# An antibody Fv against a molybdopterin synthase sulfur carrier subunit

The surface this binder covers is mostly helical, with glutamates and amide side chains at one end, a small nonpolar patch of proline, alanine and valine beside them, and strand and loop residues around the rim. It belongs to the molybdopterin synthase sulfur carrier subunit from Bacteroidota. All structures and binding outcomes here are computed predictions, and none has been measured in an experiment.

Target sequence: MEINLLAFGQITEITGKSAWKMVEIKDSNELIKNLEEQFPALVKMKYSIAVNKKVIQENTIINERDTIALLPPFSGG

Starting binder: VH: EVQLQQSGPELVKPGASVKMSCKASGYDFTSRFMHWVKQKPGQGLEWIGYINPKSGETKYNEKFKGKATLTSDKSSSTAYMELSSLTSEDSAVYYCARLVRDGYWGQGTLVTVSA VL: DIVMTQSPATLSVTPGDRVSLSCRASQSIREMLHWYRQKSHESPRLLIKYASTLESGIPSRFSGSGSGSDFTLSINSVEPEDVGVYYCQNLYYVPLTFGSGTKLEIK

This is the structural model for those sequences.
């Protein structure tokens, strides 16, 4: 199972890339844990997560080919 | 209680390979990355790389590409590091560790490369 | 690679002294820095995470400060058990480099 990641704003400074893929992620809680292990600087950064263009507020199931966006805290609506 | 139990010391000859283990307990082995760190006798700490036990994905310090190979086995909650083409520069203590958000370290594996 | 520079290399002190150990990163790493102490023949032990957060179980005489590229570990009143080598570590970009260490000795 493969998903697509997009990073925006200052988050790209941390990730070193604006787009990449991840595998074997079943939900947003697991996504966050994995991202913060891979990019430790995210632990101390505020950001929002959007799944298929919808900003999530709670643990959300992630499906194959979903697009996940990492958004800085003041991104426009 | 989180514990990282490493395999015992190795005395090996130049040109050989060695594979050491790090058995994790007290947490979900696949929930955290496993890092490896080298420390030559009387010297500082050098980050080797990590493995994501869930996916098998690795990242290496460029200095250790071709020298170190990181693998893991989910069923035994064990991470492995293999060192190839050993020279005296590889004589060191090697640690496995969890490094992000907290700091749990194994006790270290001493590798001595001697003719 | 981010180079972590620690000073002094060795610090000889008397129990009860207040000491400060310096760590400088070759570029900004924000607050993404851990401090460890390694006692003789032991594994490193995490003292301070993210520049200033005291790790659970570490005595309150230890504190950390700084952000960006300049960081300080302080020991309010050194105790004999604090002998060891202190390392800072970059957590901002891989490779997650360590400083060369500051050896703390008791006179």
């Amino acid at each position: 199972m493969e998903i697509n990641l997009l990073a925006f704003g200052q988050i790209t400074e941390i990730t070193g890339k604006s787009a990449w893929k991840m595998v074997e992620i079943k939900d947003s809680n697991e996504l966050i844990k994995n991202l913060e292990e891979q990019f430790p600087a995210l632990v101390k950064m505020k950001y929002s997560i959007a799944v298929n263009k919808k900003v999530i507020q709670e643990n959300t199931i992630i499906n194959e080919r979903d697009t996940i966006a990492l958004l800085p805290p003041f991104s426009g609506g | 209680e989180v514990q990282l139990q490493q395999s015992g010391p190795e005395l090996v000859k130049p040109g050989a390979s060695v594979k050491m283990s790090c058995k994790a307990s007290g947490y979900d082995f696949t929930s955290r990355f496993m890092h490896w760190v080298k420390q030559k006798p009387g010297q500082g700490l050098e980050w080797i790389g990590y493995i994501n036990p869930k996916s098998g994905e690795t990242k290496y310090n460029e200095k250790f590409k071709g020298k170190a190979t990181l693998t893991s086995d989910k069923s035994s909650s064990t991470a492995y590091m293999e060192l190839s083409s050993l020279t005296s520069e590889d004589s060191a203590v090697y640690y496995c560790a969890r490094l992000v958000r907290d700091g749990y370290w194994g006790q270290g594996t001493l590798v001595t490369v001697s003719a | 690679d981010i180079v972590m520079t620690q000073s002094p290399a060795t610090l000889s002190v008397t129990p009860g002294d207040r000491v400060s150990l310096s760590c400088r990163a070759s570029q900004s790493i924000r607050e993404m820095l851990h401090w460890y102490r390694q006692k003789s023949h032991e594994s490193p032990r995490l003292l301070i995470k993210y520049a200033s957060t005291l790790e659970s179980g570490i005595p309150s005489r230890f504190s950390g400060s700084g952000s960006g590229s300049d960081f300080t570990l302080s020991i309010n009143s050194v105790e004999p058990e604090d002998v060891g080598v202190y390392y800072c570590q970059n957590l901002y970009y891989v490779p997650l480099t360590f400083g060369s260490g500051t050896k703390l000795e008791i006179k």

Binder residues carry H: for the heavy chain or L: for the light, and residues without a prefix are the target's. Numbering runs sequentially along each chain rather than following an antibody scheme. Each variant is built on and compared with the baseline, the best design so far.

## L:L91M

Is L:L91M predicted to be deleterious to binding? No, it is predicted to be advantageous, and it enters the baseline.

Position 91 in CDR-L3 only grazes Pro40 and Ala41, whether it holds leucine or methionine. Nearby, L:Tyr92 gains a backbone-to-backbone hydrogen bond with Ala41, while L:Met32 stops packing on Pro40 and H:Arg32 on Glu37. The flexible, unbranched methionine may let the loop settle differently, but the contacts offer no clear explanation.

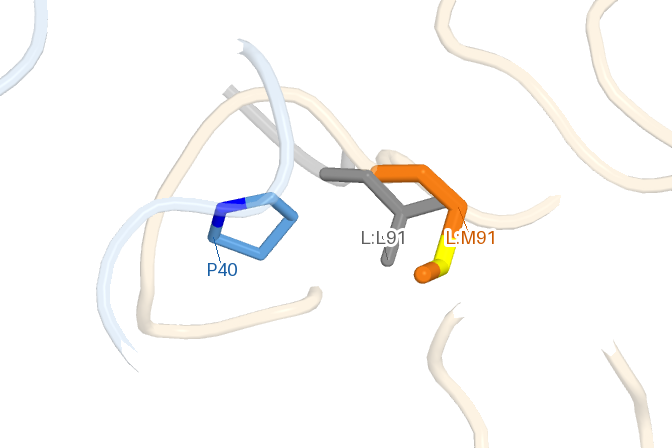
L:L91M beside Pro40, with the old side chain in gray, the new one in orange and the target in blue. These views use one predicted model apiece and draw its polar contacts as dashes; only those that persist from model to model count as bonds in the text.

## H:Y50N/H:S55R

Could you advise whether H:Y50N/H:S55R weakens or strengthens the predicted grip on the target? It weakens it, so the baseline stands.

Both positions lie in CDR-H2. H:Tyr50 brushes Glu37 and Gln38, whereas the shorter asparagine makes no steady contact. Arginine at 55 packs against Val23 and Glu24, where serine only skims Val23. H:Arg32 regains its packing on Glu37, but H:Phe33 loses Asn34. The tyrosine ring may help support H:Phe33, though either change could be responsible.

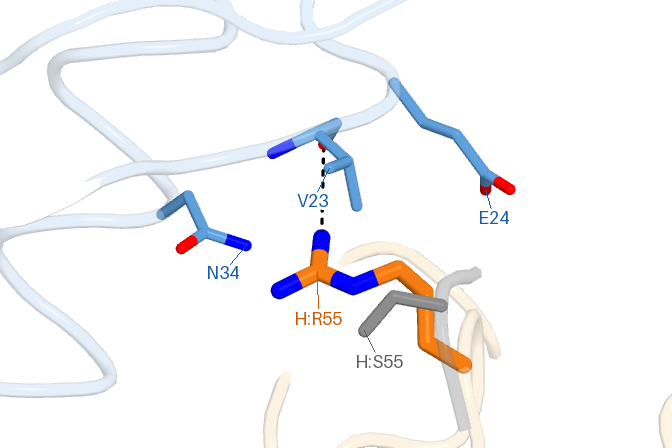
H:S55R with the target's Val23, Glu24 and Asn34.

## H:S31L/L:Y92H

True or false: H:S31L/L:Y92H is predicted to bind less tightly than the baseline. False; predicted binding is roughly equal, and neither change is kept.

In CDR-H1, H:Ser31 lightly touches Glu37, while the longer leucine rests against Glu30. In CDR-L3, histidine preserves the packing of L:Tyr92 on Ala41, as another flat ring might, but the backbone hydrogen bond disappears. H:Arg32 packs on Glu37 again. These gains and losses may cancel, or each may matter little.

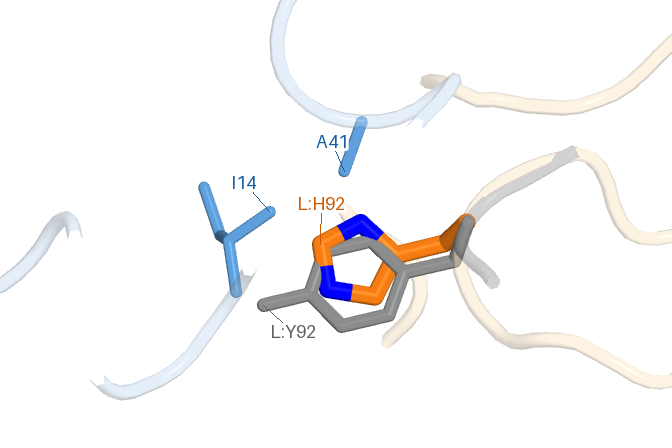
L:Y92H near the target's Ile14 and Ala41.

## H:R101F/L:L96A

In which direction does H:R101F/L:L96A push predicted binding? Sharply downward, and the pair is dropped.

H:Arg101 in CDR-H3 forms a salt bridge with Glu36 and lies against Val43. Phenylalanine cannot pair with a carboxylate, and the binder adopts a different pose in which the ring meets Gln10 and Ile14. In CDR-L3, alanine gives up the light touch of L:Leu96 on Pro40. Adding a bulky ring while shrinking a side chain near Pro40 may spoil the original fit, but the two effects cannot be separated.

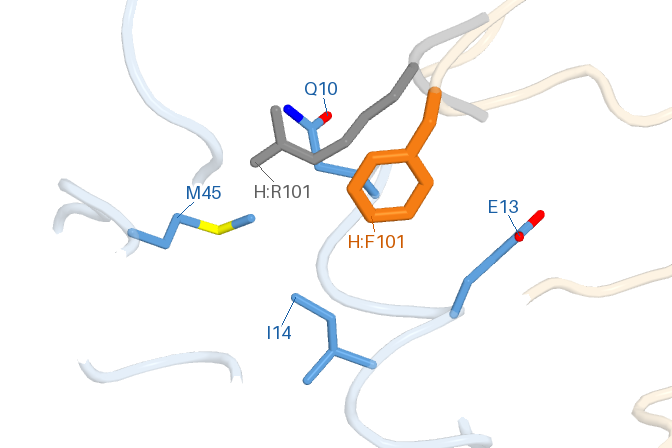
H:R101F with Gln10, Glu13, Ile14 and Met45, the baseline binder overlaid on the variant's pose.

## H:V100R

Is H:V100R tolerated without loss of predicted affinity? No, much of it is lost, and valine stays.

H:Val100 in CDR-H3 fits against Glu37 and Pro40. With arginine there, the binder has no reliably modelled pose. Nearby glutamates might seem to invite a positive charge, but this spot probably needs a compact nonpolar group and lacks room for a long, charged one.

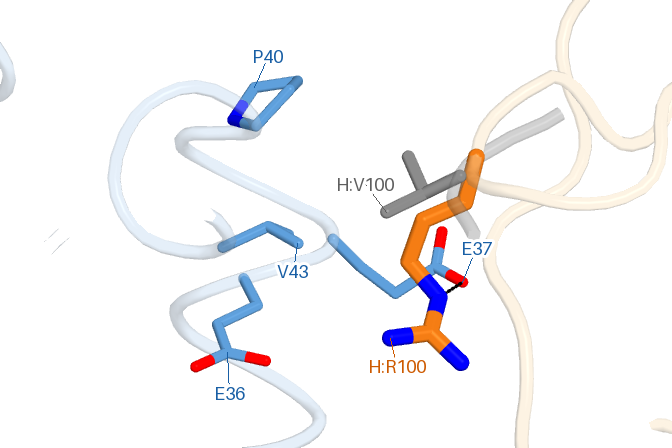
H:V100R with the target's Glu36, Glu37, Pro40 and Val43.

## H:S31N/H:N52Y

Is H:S31N/H:N52Y deleterious to predicted binding? Yes, severely, and the baseline is unchanged.

Position 31 trades a faint contact with Glu37 for one with Glu30. In CDR-H2, H:Asn52 hardly reaches Asn34, whereas tyrosine both packs against it and hydrogen-bonds to it. H:Glu57 also gains a hydrogen bond to Gln38. However, H:Val100 loses its packing on Glu37, and L:Tyr92 its backbone bond to Ala41. The larger ring may prop the binder away from more valuable contacts, although it is not tested alone.

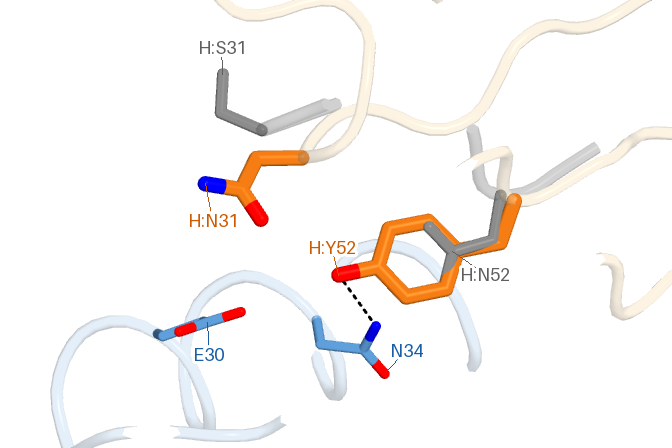
H:N52Y and H:S31N with the target's Glu30 and Asn34.

## H:R32S/L:R30G

Would you expect H:R32S/L:R30G to weaken or strengthen the grip? The model says it weakens it, so both arginines remain.

In this baseline, H:Arg32 of CDR-H1 only grazes Glu37, and serine similarly grazes Lys33 and Glu37. L:Arg30 of CDR-L1 skims Ala41, Lys44 and Met45, while glycine makes no lasting contact. L:Glu31 gains a salt bridge with Lys44 and L:Met32 regains Pro40, but H:Arg101 loses Val43 and L:Tyr92 its backbone bond. Removing positive charge near an acidic helix, or loosening a loop with glycine, could explain the decline.

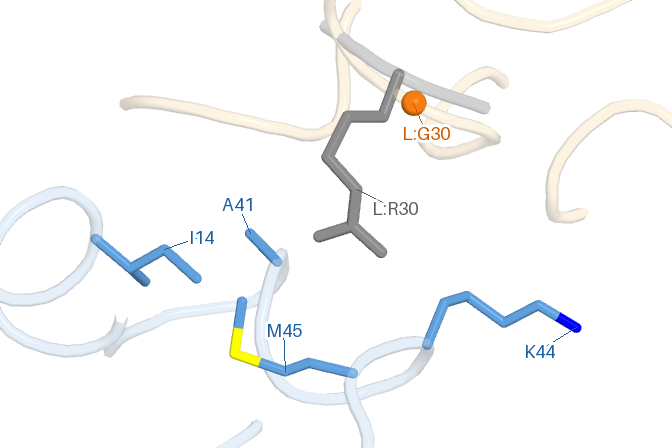
L:R30G with the target's Ile14, Ala41, Lys44 and Met45.

## L:V94A/L:L96Y

True or false: L:V94A/L:L96Y binds less tightly than the baseline in the prediction. False; it is predicted to bind more tightly, and both changes are carried forward.

Position 94 in CDR-L3 has no steady target contact as valine or alanine. At 96, tyrosine turns leucine's glancing touch on Pro40 into full packing. L:Met32 and L:Met91 now pack on Pro40 too, and H:Arg32 on Glu37, although H:Arg101 loses Val43 and L:Tyr92 its backbone bond to Ala41. Aromatic faces pair well with proline rings, so tighter enclosure of Pro40 is a plausible cause, with an indirect contribution from alanine also possible.

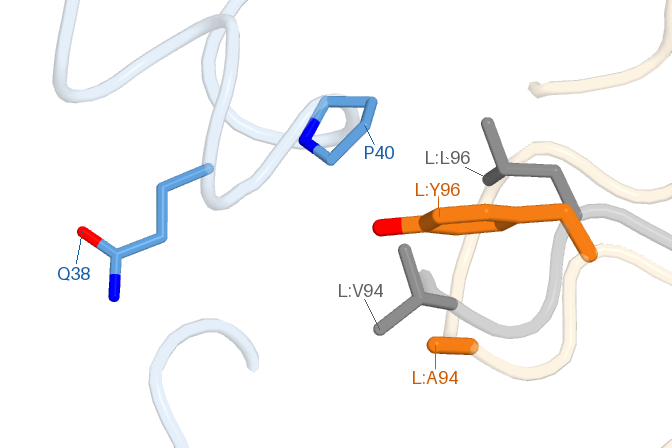
L:L96Y and L:V94A with the target's Gln38 and Pro40.

## L:Y93Q/L:Y96F

Which way does L:Y93Q/L:Y96F move predicted binding? Nowhere; it stays about level, and the baseline holds.

L:Tyr93 in CDR-L3 packs on Glu13 and Ile14 and hydrogen-bonds to the backbone of Glu13. Glutamine keeps none of this, and H:Lys54 also stops packing on Glu30. Phenylalanine at 96 still covers Pro40. This suggests that both the contacts of L:Tyr93 and the hydroxyl of L:Tyr96 are dispensable.

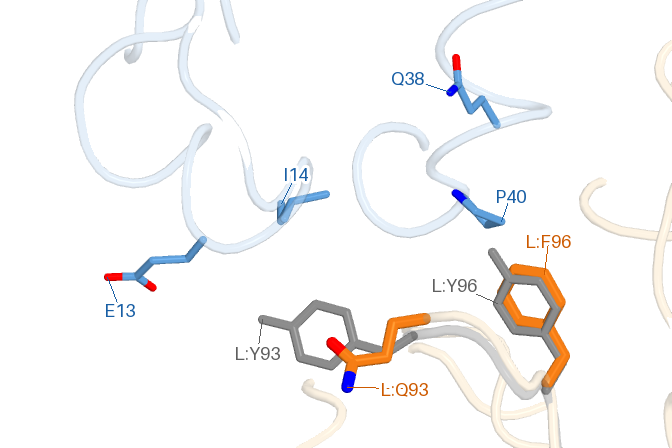
L:Y93Q and L:Y96F with the target's Glu13, Ile14, Gln38 and Pro40.

## H:S55T/L:Y93I

Is H:S55T/L:Y93I tolerated without loss of predicted affinity? Yes, and predicted affinity even improves, making this the new baseline.

Threonine adds a methyl group to H:Ser55 and packs against Val23 and Glu24, while neighboring H:Lys54 loses its packing on Glu24 and Glu30. Isoleucine at L:93 gives up tyrosine's hydrogen bond and only brushes Glu13 and Ile14. The new contact at 55 may help, but arginine reaches the same residues in a variant that fares worse, so that contact is no guarantee. Neither change can take sole credit.

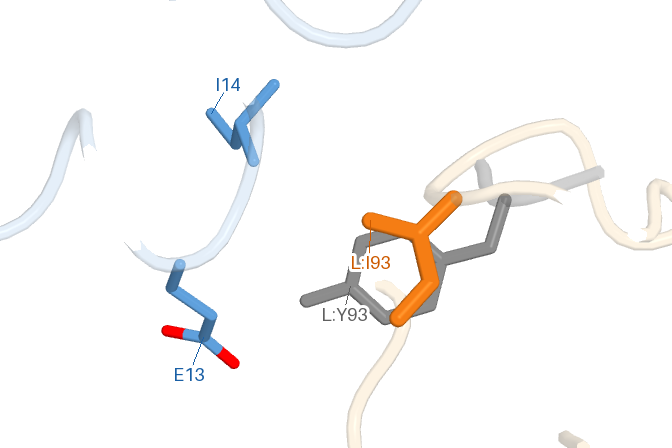
L:Y93I beside the target's Glu13 and Ile14.

## L:Y96H

Is L:Y96H expected to harm binding? No, it is predicted to be neutral, and tyrosine is retained.

Histidine packs on Pro40 as tyrosine does, and no other contact changes. Together with the phenylalanine variant, this suggests that a flat ring against the proline matters more than which ring it is.

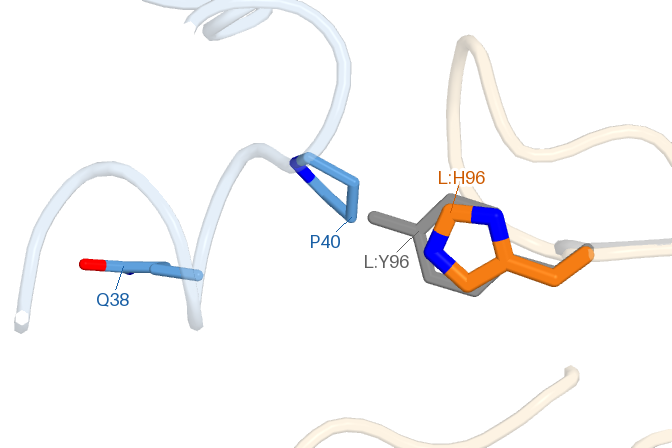
L:Y96H with the target's Gln38 and Pro40.

## H:F33H/L:Y92R

Could you say whether H:F33H/L:Y92R weakens or strengthens the modelled grip? It weakens it greatly, and neither change is kept.

H:Phe33 in CDR-H1 lies across Asn34, Glu37 and Gln38, with a backbone hydrogen bond involving Glu37. The smaller, more polar histidine keeps that bond and most of the packing but loses Asn34. L:Tyr92 covers Ile14 and Ala41 in this baseline, whereas arginine merely grazes Ala41. L:Arg30 also loses a hydrogen bond to Gln10, though H:Lys54 regains packing on Glu24. Poorer nonpolar coverage at either position, or both, may be the cause.

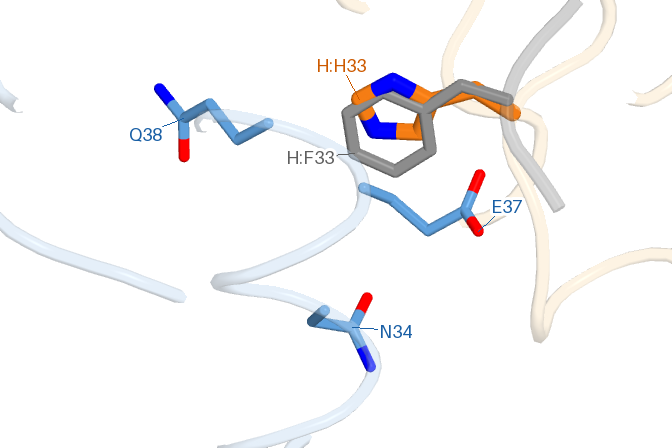
H:F33H with the target's Asn34, Glu37 and Gln38.

## H:R32K/H:R101S

True or false: H:R32K/H:R101S has weaker predicted binding than the baseline. False; the two are about equal, and the baseline stays.

Lysine keeps the packing of H:Arg32 on Glu37 but not its salt bridge. Serine at 101 loses the salt bridge to Glu36 and only skims Val43. Exposed ion pairs often add little because water competes for them, which may apply here. The large decline with H:R101F/L:L96A is therefore unlikely to reflect the missing salt bridge alone.

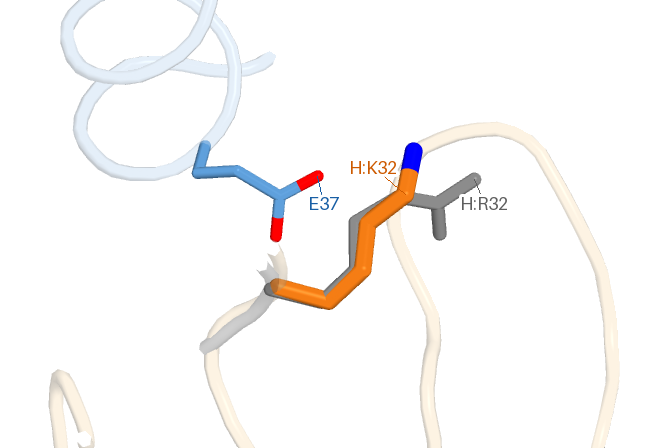
H:R32K beside the target's Glu37.

## L:M32I

In which direction does L:M32I shift predicted binding? It stays put, and methionine remains.

L:Met32 in CDR-L1 packs on Pro40, Ala41 and Lys44. The shorter, branched isoleucine keeps the last two but loses Pro40, while L:Tyr50 in CDR-L2 gains a hydrogen bond to that proline's backbone. The exchange may balance out, and either nonpolar side chain appears to suit the site.

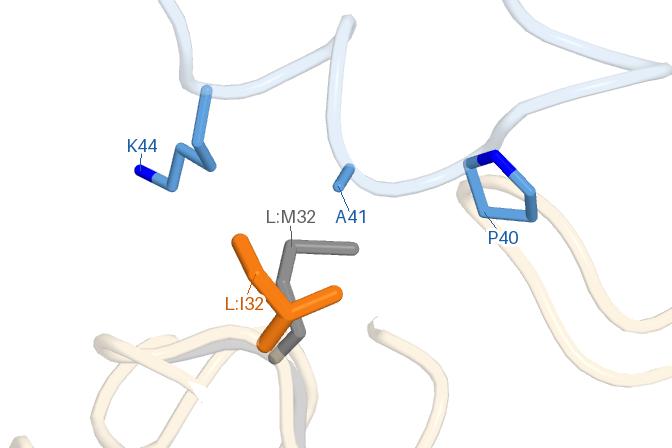
L:M32I with the target's Pro40, Ala41 and Lys44.

## H:F33K

Is H:F33K tolerated without loss of predicted affinity? No, the predicted loss is large, and phenylalanine stays.

Lysine replaces the ring spanning Asn34, Glu37 and Gln38 with a flexible, charged chain, and no dependable pose emerges. Since this change is made alone, it shows that the prediction is sensitive to position 33. A broad nonpolar face probably serves this helix better than a charge complementary to Glu37.

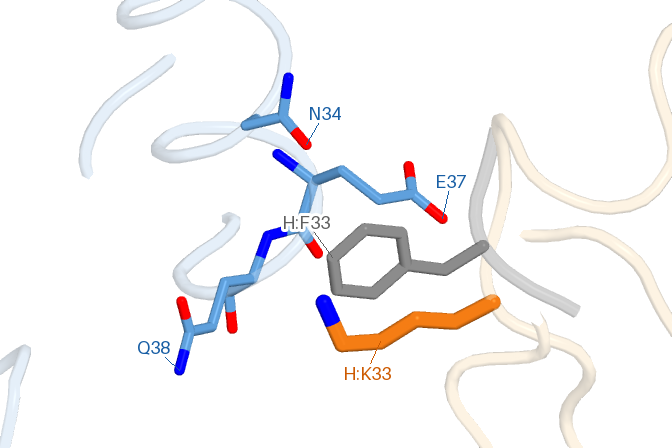
H:F33K with the target's Asn34, Glu37 and Gln38.

## What this target wants from a binder

The best design combines H:S55T with L:L91M/L:Y93I/L:V94A/L:L96Y. It is predicted to bind far better than the starting design, with a confidently modelled interface.

Final binder: VH: EVQLQQSGPELVKPGASVKMSCKASGYDFTSRFMHWVKQKPGQGLEWIGYINPKTGETKYNEKFKGKATLTSDKSSSTAYMELSSLTSEDSAVYYCARLVRDGYWGQGTLVTVSA VL: DIVMTQSPATLSVTPGDRVSLSCRASQSIREMLHWYRQKSHESPRLLIKYASTLESGIPSRFSGSGSGSDFTLSINSVEPEDVGVYYCQNMYIAPYTFGSGTKLEIK

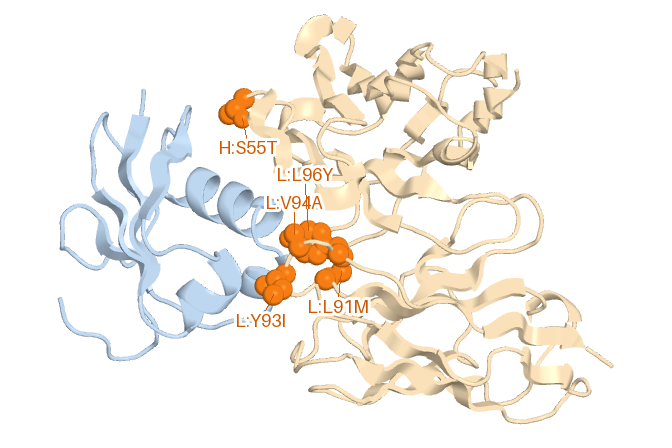
The final complex, with the target in pale blue, the binder in pale orange and side chains that differ from the start as orange spheres.

The predictions favor close, largely nonpolar packing along the target's surface from Asn34 to Lys44. The clearest preferences are for phenylalanine at H:33, across Asn34, Glu37 and Gln38, and compact valine at H:100, against Glu37 and Pro40. Pro40 is best enclosed by an aromatic ring at L:96, where tyrosine, phenylalanine and histidine all appear to serve, together with methionine at L:91. Methionine or isoleucine suits L:32, while L:Tyr92 covers Ile14 and Ala41, and L:Tyr50 covers Val43 and Lys44.

At the rim, the favored design pairs threonine at H:55, against Val23 and Glu24, with isoleucine at L:93. The salt bridges of H:Arg32 and H:Arg101 and the hydrogen bond of the original L:Tyr93 appear optional.

The predictions argue most directly against long, charged side chains at H:33 and H:100, even with glutamates close by. With less certainty, because the changes come in pairs, they also disfavor bulky rings at H:52 and H:101, arginine at L:92, and trimming H:50, L:30 or L:96 to small residues. Extra hydrogen bonds do not appear to repay any disturbance of the central packing.